# Editing an antibody against a Tateyamaria Hpt domain

The target is an Hpt domain-containing protein from Tateyamaria.

Target sequence: MAIDHDALKKLLDIVGGDPEDLAEFIEDFIEIAPNLVAEMRDGSSAADWEKVRIAAHTLKSNAKDLGAPDLSELSKALEDQCKTGNTAESVVLIDQIAAQTTAATAGLSEIDPATL

Starting antibody Fv, numbered sequentially along each chain: VH: DVQLQESGPSLVKPSQTLSLTCSVTGDSDSLDMWSWIRKFPGNRLEYMGYVSYNGIASYNPSLKSRISITRDTSKNQYYLDLNSVTTEDTATYYCANYDYEYWGQGTLVTVSA VL: DIVLTQSPATLSVTPGNSVSLSCRASQSIFNLLHWYQQKSHESPRLLIKYAAILESGIPSRFRGRGRGTRFRLSINSVETEDFGMYFCQQAYSIPWTFGGGTKLEIK

Modelled complex:
Amino acid sequence: MAIDHDALKKLLDIVGGDPEDLAEFIEDFIEIAPNLVAEMRDGSSAADWEKVRIAAHTLKSNAKDLGAPDLSELSKALEDQCKTGNTAESVVLIDQIAAQTTAATAGLSEIDPATL
Amino acid sequence: DVQLQESGPSLVKPSQTLSLTCSVTGDSDSLDMWSWIRKFPGNRLEYMGYVSYNGIASYNPSLKSRISITRDTSKNQYYLDLNSVTTEDTATYYCANYDYEYWGQGTLVTVSA
Amino acid sequence: DIVLTQSPATLSVTPGNSVSLSCRASQSIFNLLHWYQQKSHESPRLLIKYAAILESGIPSRFRGRGRGTRFRLSINSVETEDFGMYFCQQAYSIPWTFGGGTKLEIK
């Protein structure tokens, strides 16, 4: 999965221009993203769609900033399902989000912020 | 750009219902969840709740028995009702979008006999 | 509820000097912390999202750092327009909660 390097360059500027700060934000995402997917699975299993929506909203925003637009779009779709109550296919969408989360974190872990 | 404006009474008597309106203007098509926040004397901020585009609301548990947040999408207005107020509800009340990117100007509501 | 403790409560500074404000969470919130500024007679203004992401239009002298339970907001070379209240807010678990604030005032 390709990470949008232009998005990362913009994020570098937004976090203050220090590559170490961007590296920390990337590491924070790699840590939180699996937890957000776990929140989605737990919420779906308990029919707690507000929990699922909150996790999807967070992942959508972070994935967009970090140059993972496919993950961001999937996360937006899950958030919209929760808002409208059209959640019959949510398990399939959560599985797709989990796969894209793995791909995005793997791609981000290969980025050297100092070379942007 | 999005603009929010709170309106309602500035003085409410204890045991009454505090009712406020948030009016939203500008390019708000992508914004569909709206929050109420209040700031007490002494600068303590409290999340009160939010309402989604379909009218489903979520409330701070500390207020759940007294609070109602509703919307009228045809007027692009959002409403706060806080029942059975006491002097402890004296605060500046703000509306904002869910992500707190846009805030209204705030309206001071004093609860006093 | 997640408690956010801000320190110091008041910070007196001469313009041109740099300052750092602390926010501590009662449990890990990862980087799901936002910072707001509120000047006298104004509404709160979002400064920083997710501990470190500067909101559009906010001067680069503002910086956020932190993760887990410990967060800091730094202002490099404070300007006169920076005086006012600063709040942190956690976005990890409903109900969202705010810190008690730090007042930045002229020395």

All structures and binding outcomes here are computed predictions, not measurements.

## Polar and aromatic contacts across both chains

Is heavy Tyr50His + light Asn31Asp bad news for predicted binding?

Result: Yes, it suffers badly, and the mutant has no reliable pose. In the starting design, heavy Tyr50 hydrogen-bonds to target Glu50 and Arg53, and light Asn31 rests against target Asp28. An aspartate there may repel Asp28, though neither edit is tested alone.

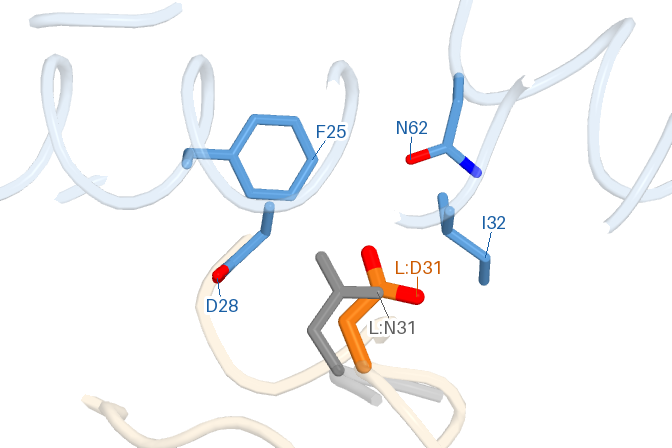
Light Asn31Asp is laid onto the earlier pose near target Asp28 and Ile32, with the old side chain gray, the new one orange and target residues blue. Dashes in these pictures mark polar contacts in a single prediction; the text counts only contacts that most of the models share.

Does heavy Ser58Phe + heavy Tyr98Arg improve predicted binding?

Result: No, it makes it much worse, and the pose becomes uncertain. Heavy Ser58 only grazes target Glu50, while heavy Tyr98 hydrogen-bonds to target Arg53 and lies against His57. Arginine would bring a second positive charge near Arg53, and phenylalanine would put bulk beside Glu50. Either could be costly.

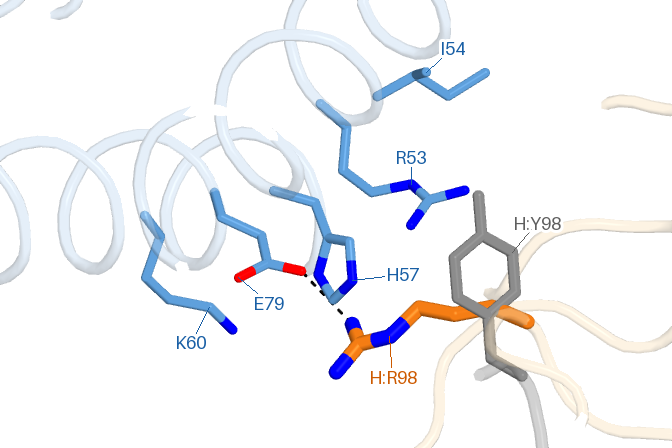
Heavy Tyr98Arg is shown with target Arg53, Ile54 and His57.

Any predicted binding penalty from heavy Tyr53Trp + light Phe30Arg + light Tyr50Met?

Result: Yes, a large one, again without a dependable pose. Three rings change at once: heavy Tyr53 against target Lys83 and Thr84, light Phe30 against target Glu31, Ile32 and Asn35, and light Tyr50 against target Phe25 and Ser61. The replacements may fit these surfaces less well.

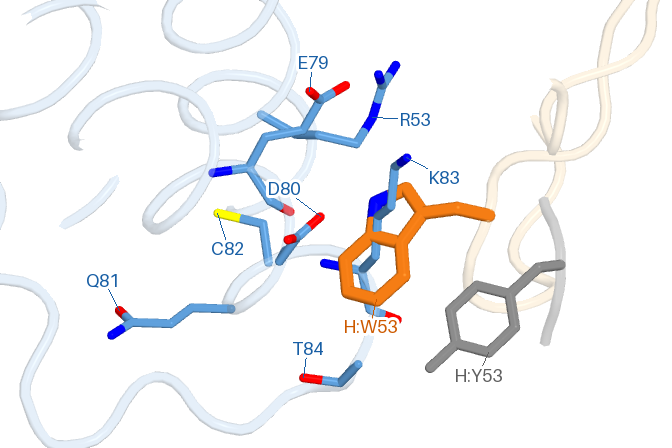
Heavy Tyr53Trp is laid onto the earlier pose near target Asp80, Lys83 and Thr84.

## Light CDR2 and its partners

Does heavy Tyr50Asn + light Ile53Met + light Leu54Phe + light Ile94Ser hurt predicted binding?

Result: No, it rises sharply, and this mutant becomes the best design so far. Light Met53 covers target Leu11, Ile14 and Phe25 as isoleucine did, perhaps fitting that oily patch better because it is flexible. Light Phe54 gains a backbone hydrogen bond with target Ile14. Heavy Asn50 gives up the tyrosine's hydrogen bonds, though heavy Ser58 now bonds to target Glu50, and light Ser94 scarcely reaches target Ile54. These mixed changes do not readily explain so large a gain.

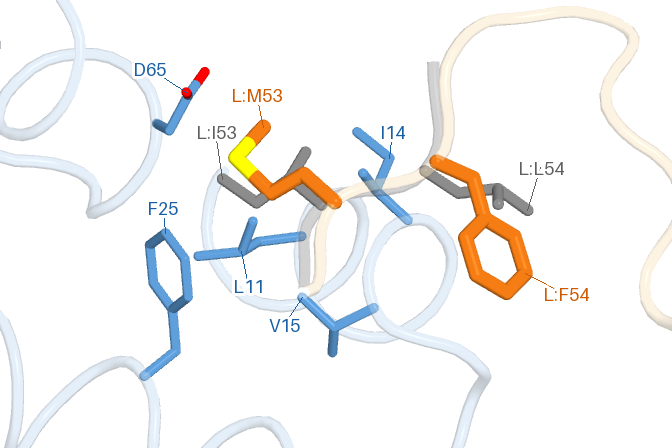
Light Ile53Met + light Leu54Phe is shown with target Leu11, Ile14 and Phe25.

Does light Phe54Leu + light Ser94Ile strengthen predicted binding?

Result: Yes, and both reversions are carried forward. Light Ile94 again packs against target Ile54, a natural hydrophobic pairing. Light Leu54 keeps the backbone bond with target Ile14, so that bond needs no ring. Elsewhere, light Arg67 adds a salt bridge to target Glu24, and light Tyr92 loses a hydrogen bond to target Asn35. Only heavy Asn50 and light Met53 now differ from the start.

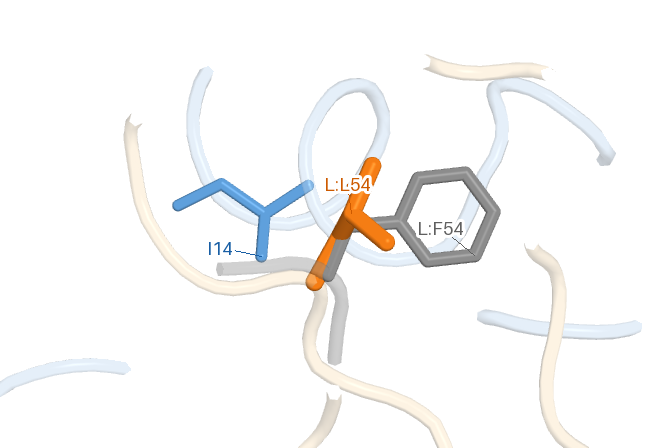
Light Phe54Leu is shown beside target Ile14.

## The heavy loops and light CDR1

Any predicted cost from heavy Ser52Pro + heavy Tyr98Phe?

Result: None, and no bonus either, so the edits are left behind. Heavy Phe98 stays against target His57 but loses the hydrogen bond and packing with Arg53. Heavy Pro52, like serine, just brushes target Lys83. Heavy Asp32 loses its salt bridge to that lysine, while heavy Leu31 and Asn54 gain hydrogen bonds involving backbone atoms there, which may compensate.

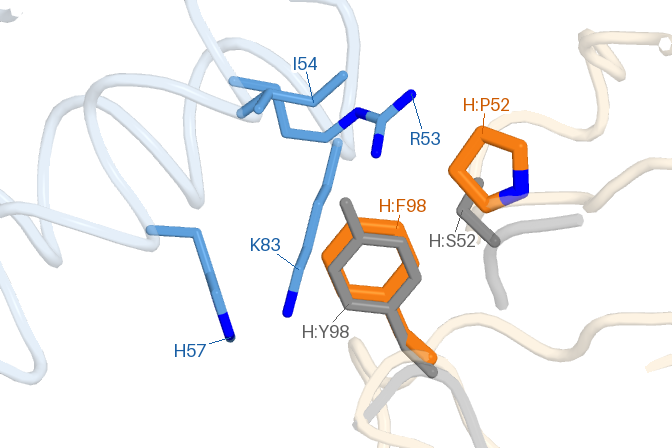
Heavy Tyr98Phe + heavy Ser52Pro is shown with target Arg53, His57 and Lys83.

Is heavy Ile56Val + heavy Ser58Tyr + light Phe30His bad news for predicted binding?

Result: Yes, it falls steeply. Heavy Val56 loses isoleucine's contact with target Thr84. Heavy Tyr58 touches target Glu50 but lacks serine's hydrogen bond. Light His30, smaller and more polar than phenylalanine, keeps target Glu31 and Ile32 but loses Asn35. The salt bridge from heavy Asp32 to target Lys83 also goes, so several losses may add up.

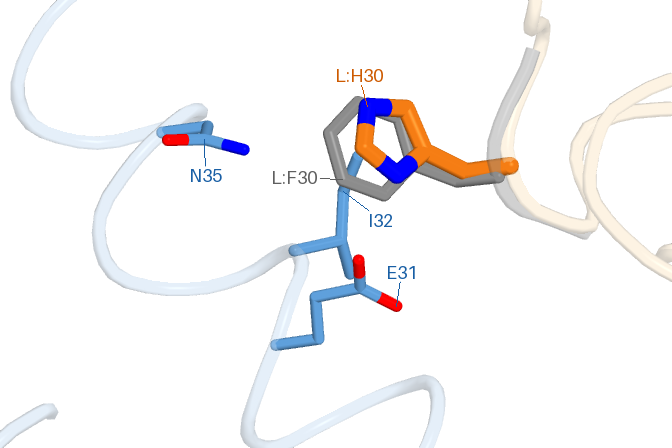
Light Phe30His is shown with target Glu31, Ile32 and Asn35.

Does heavy Asp29Glu + heavy Asn50Tyr + light Leu32Phe improve predicted binding?

Result: No, it is far worse, with no trustworthy pose. Heavy Asp29 has no stable target contact, and heavy Tyr50 is the starting residue, which bonded to target Glu50 and Arg53. That casts suspicion on light position 32, where leucine sits against target Ile32 and Thr58 and a rigid ring may fit less comfortably.

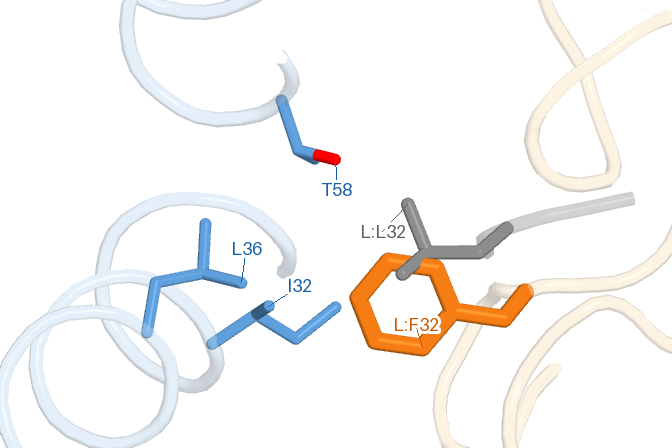
Light Leu32Phe is shown with target Ile32, Leu36 and Thr58.

Any predicted binding penalty from light Leu32Lys + light Leu54Phe?

Result: Yes, a severe one, and the pose is again unresolved. Light Phe54 has already proved compatible with the backbone bond to target Ile14, so light Lys32 is the likelier cause. It would place a charge against target Ile32 and Thr58, with no acidic partner in that pair.

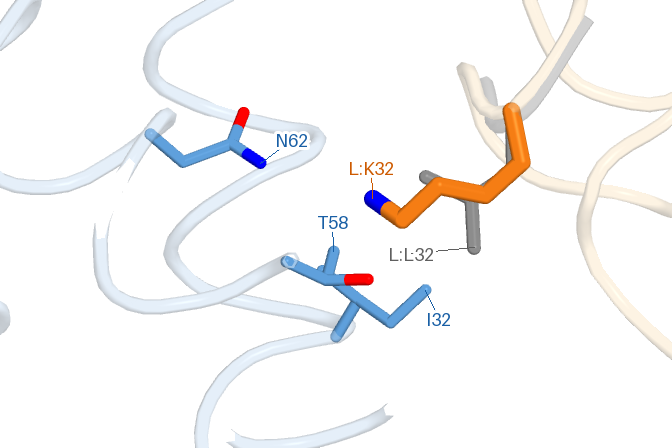
Light Leu32Lys is shown with target Ile32, Thr58 and Asn62.

Does heavy Ser58Tyr + light Phe30His + light Trp96Phe harm predicted binding?

Result: Yes, it suffers. Heavy Tyr58 again lacks the hydrogen bond to target Glu50, and light His30 now packs only against target Ile32. Light Phe96 preserves tryptophan's contact with target Ile54. The Tyr58 and His30 pair has now appeared in two weaker mutants, which implicates it without separating its members.

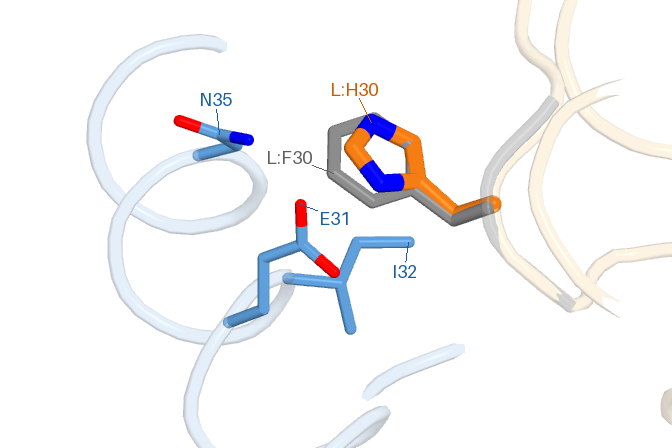
Light Phe30His is shown beside target Glu31, Ile32 and Asn35.

## Around target Arg53 and Lys83

Does heavy Met33Glu + heavy Asn50Tyr + heavy Asn54Gly improve predicted binding?

Result: Yes, and this mutant becomes the best design so far. Heavy Met33 merely packed against target Arg53 and Lys83, whereas Glu33 forms a salt bridge with Lys83. Heavy Asp32 loses its own bridge there, along with an unfavorable approach to target Asp80. Heavy Tyr50 reaches further than asparagine, packing against and hydrogen-bonding to target Arg53.

Heavy Gly54 trades packing on target Thr84 for a backbone hydrogen bond with Lys83, perhaps helped by glycine's flexibility. Heavy Tyr53 also gains a hydrogen bond to target Asp80 and packing against Lys83 and Thr84. The three edits share the credit.

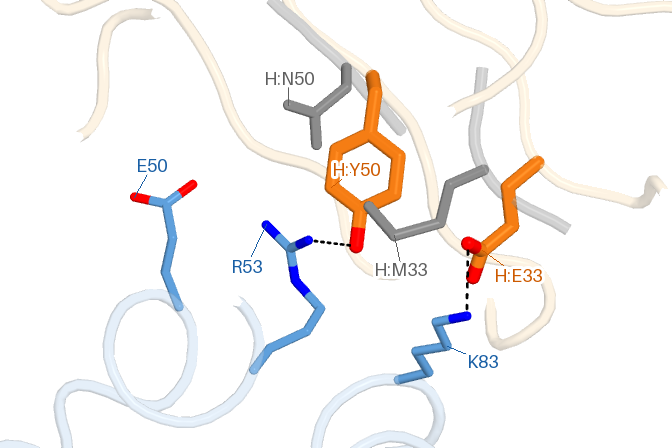
Heavy Met33Glu + heavy Asn50Tyr is shown with target Glu50, Arg53 and Lys83.

Any predicted penalty from heavy Ser52Glu + heavy Tyr53Leu + heavy Asp99Glu?

Result: Yes, there is a penalty. Heavy Ser52 hydrogen-bonds to the backbone of target Lys83, a bond that Glu52 loses. Heavy Leu53 keeps none of tyrosine's contacts with target Asp80, Lys83 and Thr84. Heavy Glu99 retains the hydrogen bond to target His57, so the first two edits look more responsible. New salt bridges to target Arg53 and Lys83 do not make up the loss.

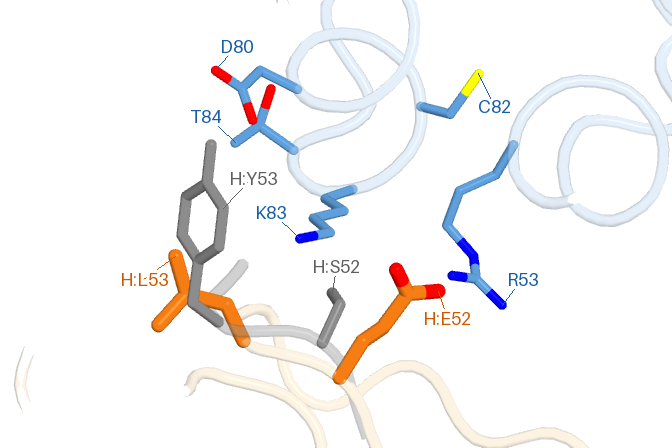
Heavy Ser52Glu + heavy Tyr53Leu is shown with target Asp80, Lys83 and Thr84.

## The CDR3 loops and nearby packing

Is heavy Asp99Glu + light Ala52Pro + light Tyr92Arg bad news for predicted binding?

Result: No, it is neutral news, and the best design so far stands. Heavy Glu99 keeps its bond to target His57 and adds packing. Light Pro52 presses against target Val15 and Phe25, which alanine only skims. Light Arg92 forms a salt bridge with target Glu39, where tyrosine had only faint contact with target Asn35 and Ile54. The contacts do not explain why these additions bring no gain.

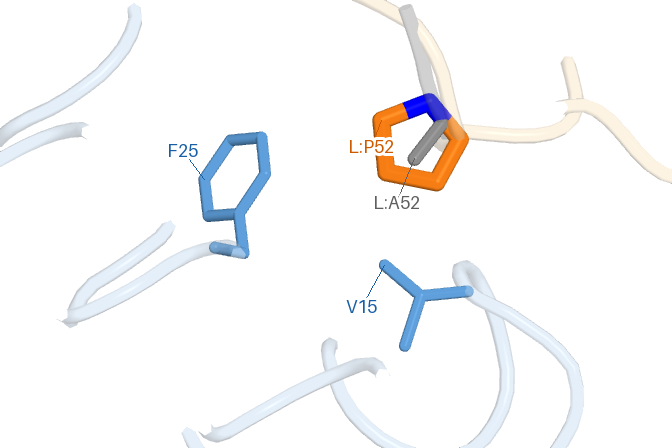
Light Ala52Pro is shown with target Val15 and Phe25.

Does heavy Tyr100Leu + light Leu32Phe + light Met53Ile + light Ile94Leu improve predicted binding?

Result: No, it drops a long way. Light Ile53 loses methionine's contact with target Asp65. Light Phe32 and Leu94 actually add contacts, with target Leu36 and Glu50 respectively, but heavy Ser52 and Tyr53 lose their hydrogen bonds, suggesting a shifted fit. Heavy position 100 has no lasting target contact with either residue, so any effect there is probably indirect.

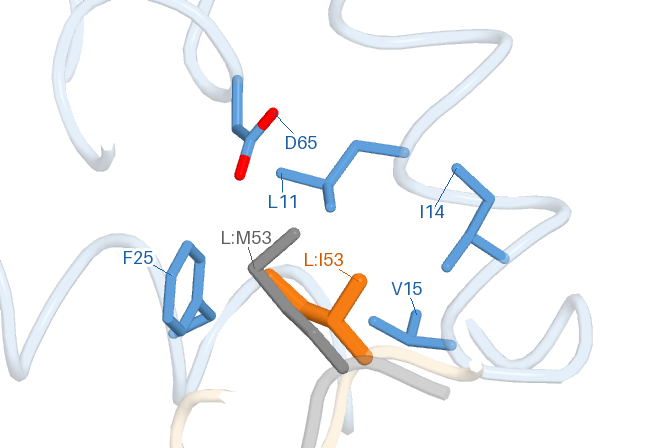
Light Met53Ile is shown with target Leu11, Ile14, Phe25 and Asp65.

Any predicted binding penalty from heavy Ser58Pro + light Phe30Ser + light Leu32Val + light Ile94Val?

Result: Yes, a large one. Heavy Pro58 has no hydroxyl to bond with target Glu50. The three light side chains all shrink, leaving only glancing contacts with target Ile32, Thr58 and Ile54 respectively, which probably leaves the interface underpacked. Heavy Glu33 also switches its salt bridge from target Lys83 to Arg53.

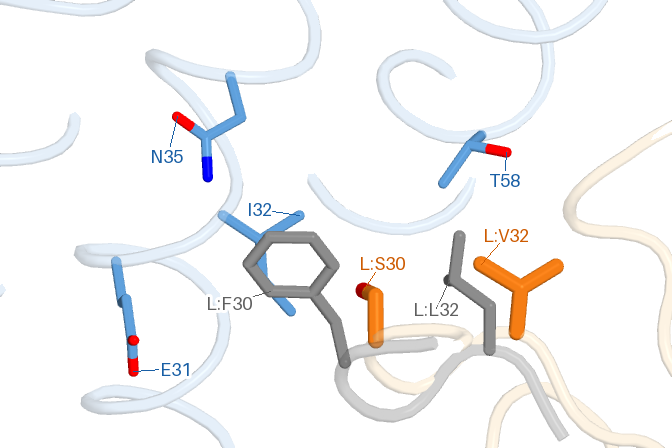
Light Phe30Ser + light Leu32Val is shown with target Glu31, Ile32, Asn35 and Thr58.

Does heavy Ile56Val + heavy Tyr98Phe + light Ile94Leu + light Trp96Phe hurt predicted binding?

Result: No, it is roughly unchanged, and the edits are not kept. Heavy Val56 still reaches target Thr84, and light Leu94 and Phe96 still cover target Ile54. Heavy Phe98 loses the hydrogen bond to target Arg53 but packs against Arg53, Ile54 and His57. Heavy Tyr50 and Tyr53 also lose hydrogen bonds, perhaps offset by new salt bridges from heavy Asp32 and Glu33.

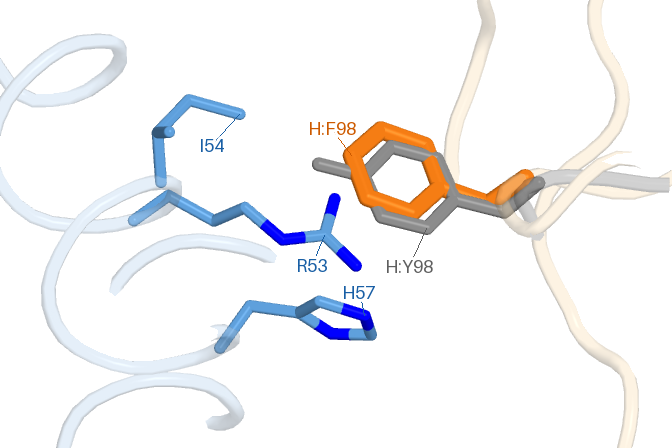
Heavy Tyr98Phe is shown with target Arg53, Ile54 and His57.

## What the target wants

The best design overall carries heavy Met33Glu + heavy Asn54Gly + light Ile53Met. It has a confident modelled interface and is predicted to bind far better than the start.

Final sequence: VH: DVQLQESGPSLVKPSQTLSLTCSVTGDSDSLDEWSWIRKFPGNRLEYMGYVSYGGIASYNPSLKSRISITRDTSKNQYYLDLNSVTTEDTATYYCANYDYEYWGQGTLVTVSA VL: DIVLTQSPATLSVTPGNSVSLSCRASQSIFNLLHWYQQKSHESPRLLIKYAAMLESGIPSRFRGRGRGTRFRLSINSVETEDFGMYFCQQAYSIPWTFGGGTKLEIK

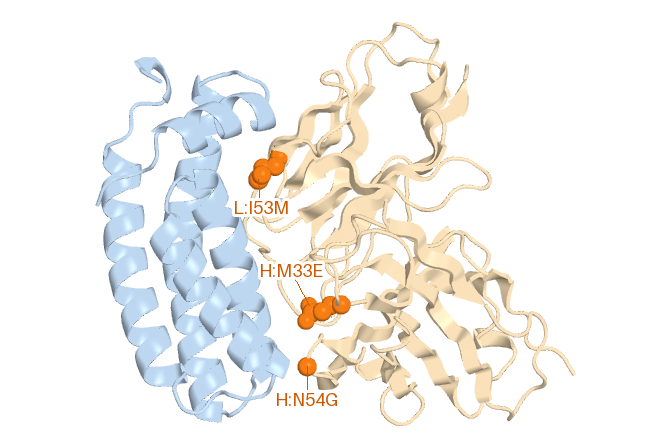
The final complex is shown with the target pale blue, the binder pale orange and side chains that differ from the start as orange spheres.

The predictions favor well-filled hydrophobic contacts on the light chain: Met53 over target Leu11, Ile14 and Phe25, Tyr50 against target Phe25, Phe30 and Leu32 around target Ile32, and Ile94 and Trp96 on target Ile54. Light framework Arg63, Arg65 and Arg67 complement the target's acidic Asp21, Glu24, Glu27 and Asp28, though they are never varied.

On the heavy chain, the predictions favor Glu33 opposite target Lys83, with Ser52, Tyr53 and Gly54 hydrogen-bonding around target Asp80 and Lys83. They also favor Tyr50 against target Arg53, a small hydrogen-bond donor at heavy 58 for target Glu50, and a ring at heavy 98 and an acid at heavy 99 for target His57.

Conservative swaps at heavy 56, 98 and 99 and light 94 and 96 can be tolerated. The predictions argue against replacing light Phe30, light Leu32, heavy Tyr53 or heavy Ser58, and against putting like charges beside target Asp28 or Arg53. Because every mutant combines edits, these preferences for single positions remain inferences.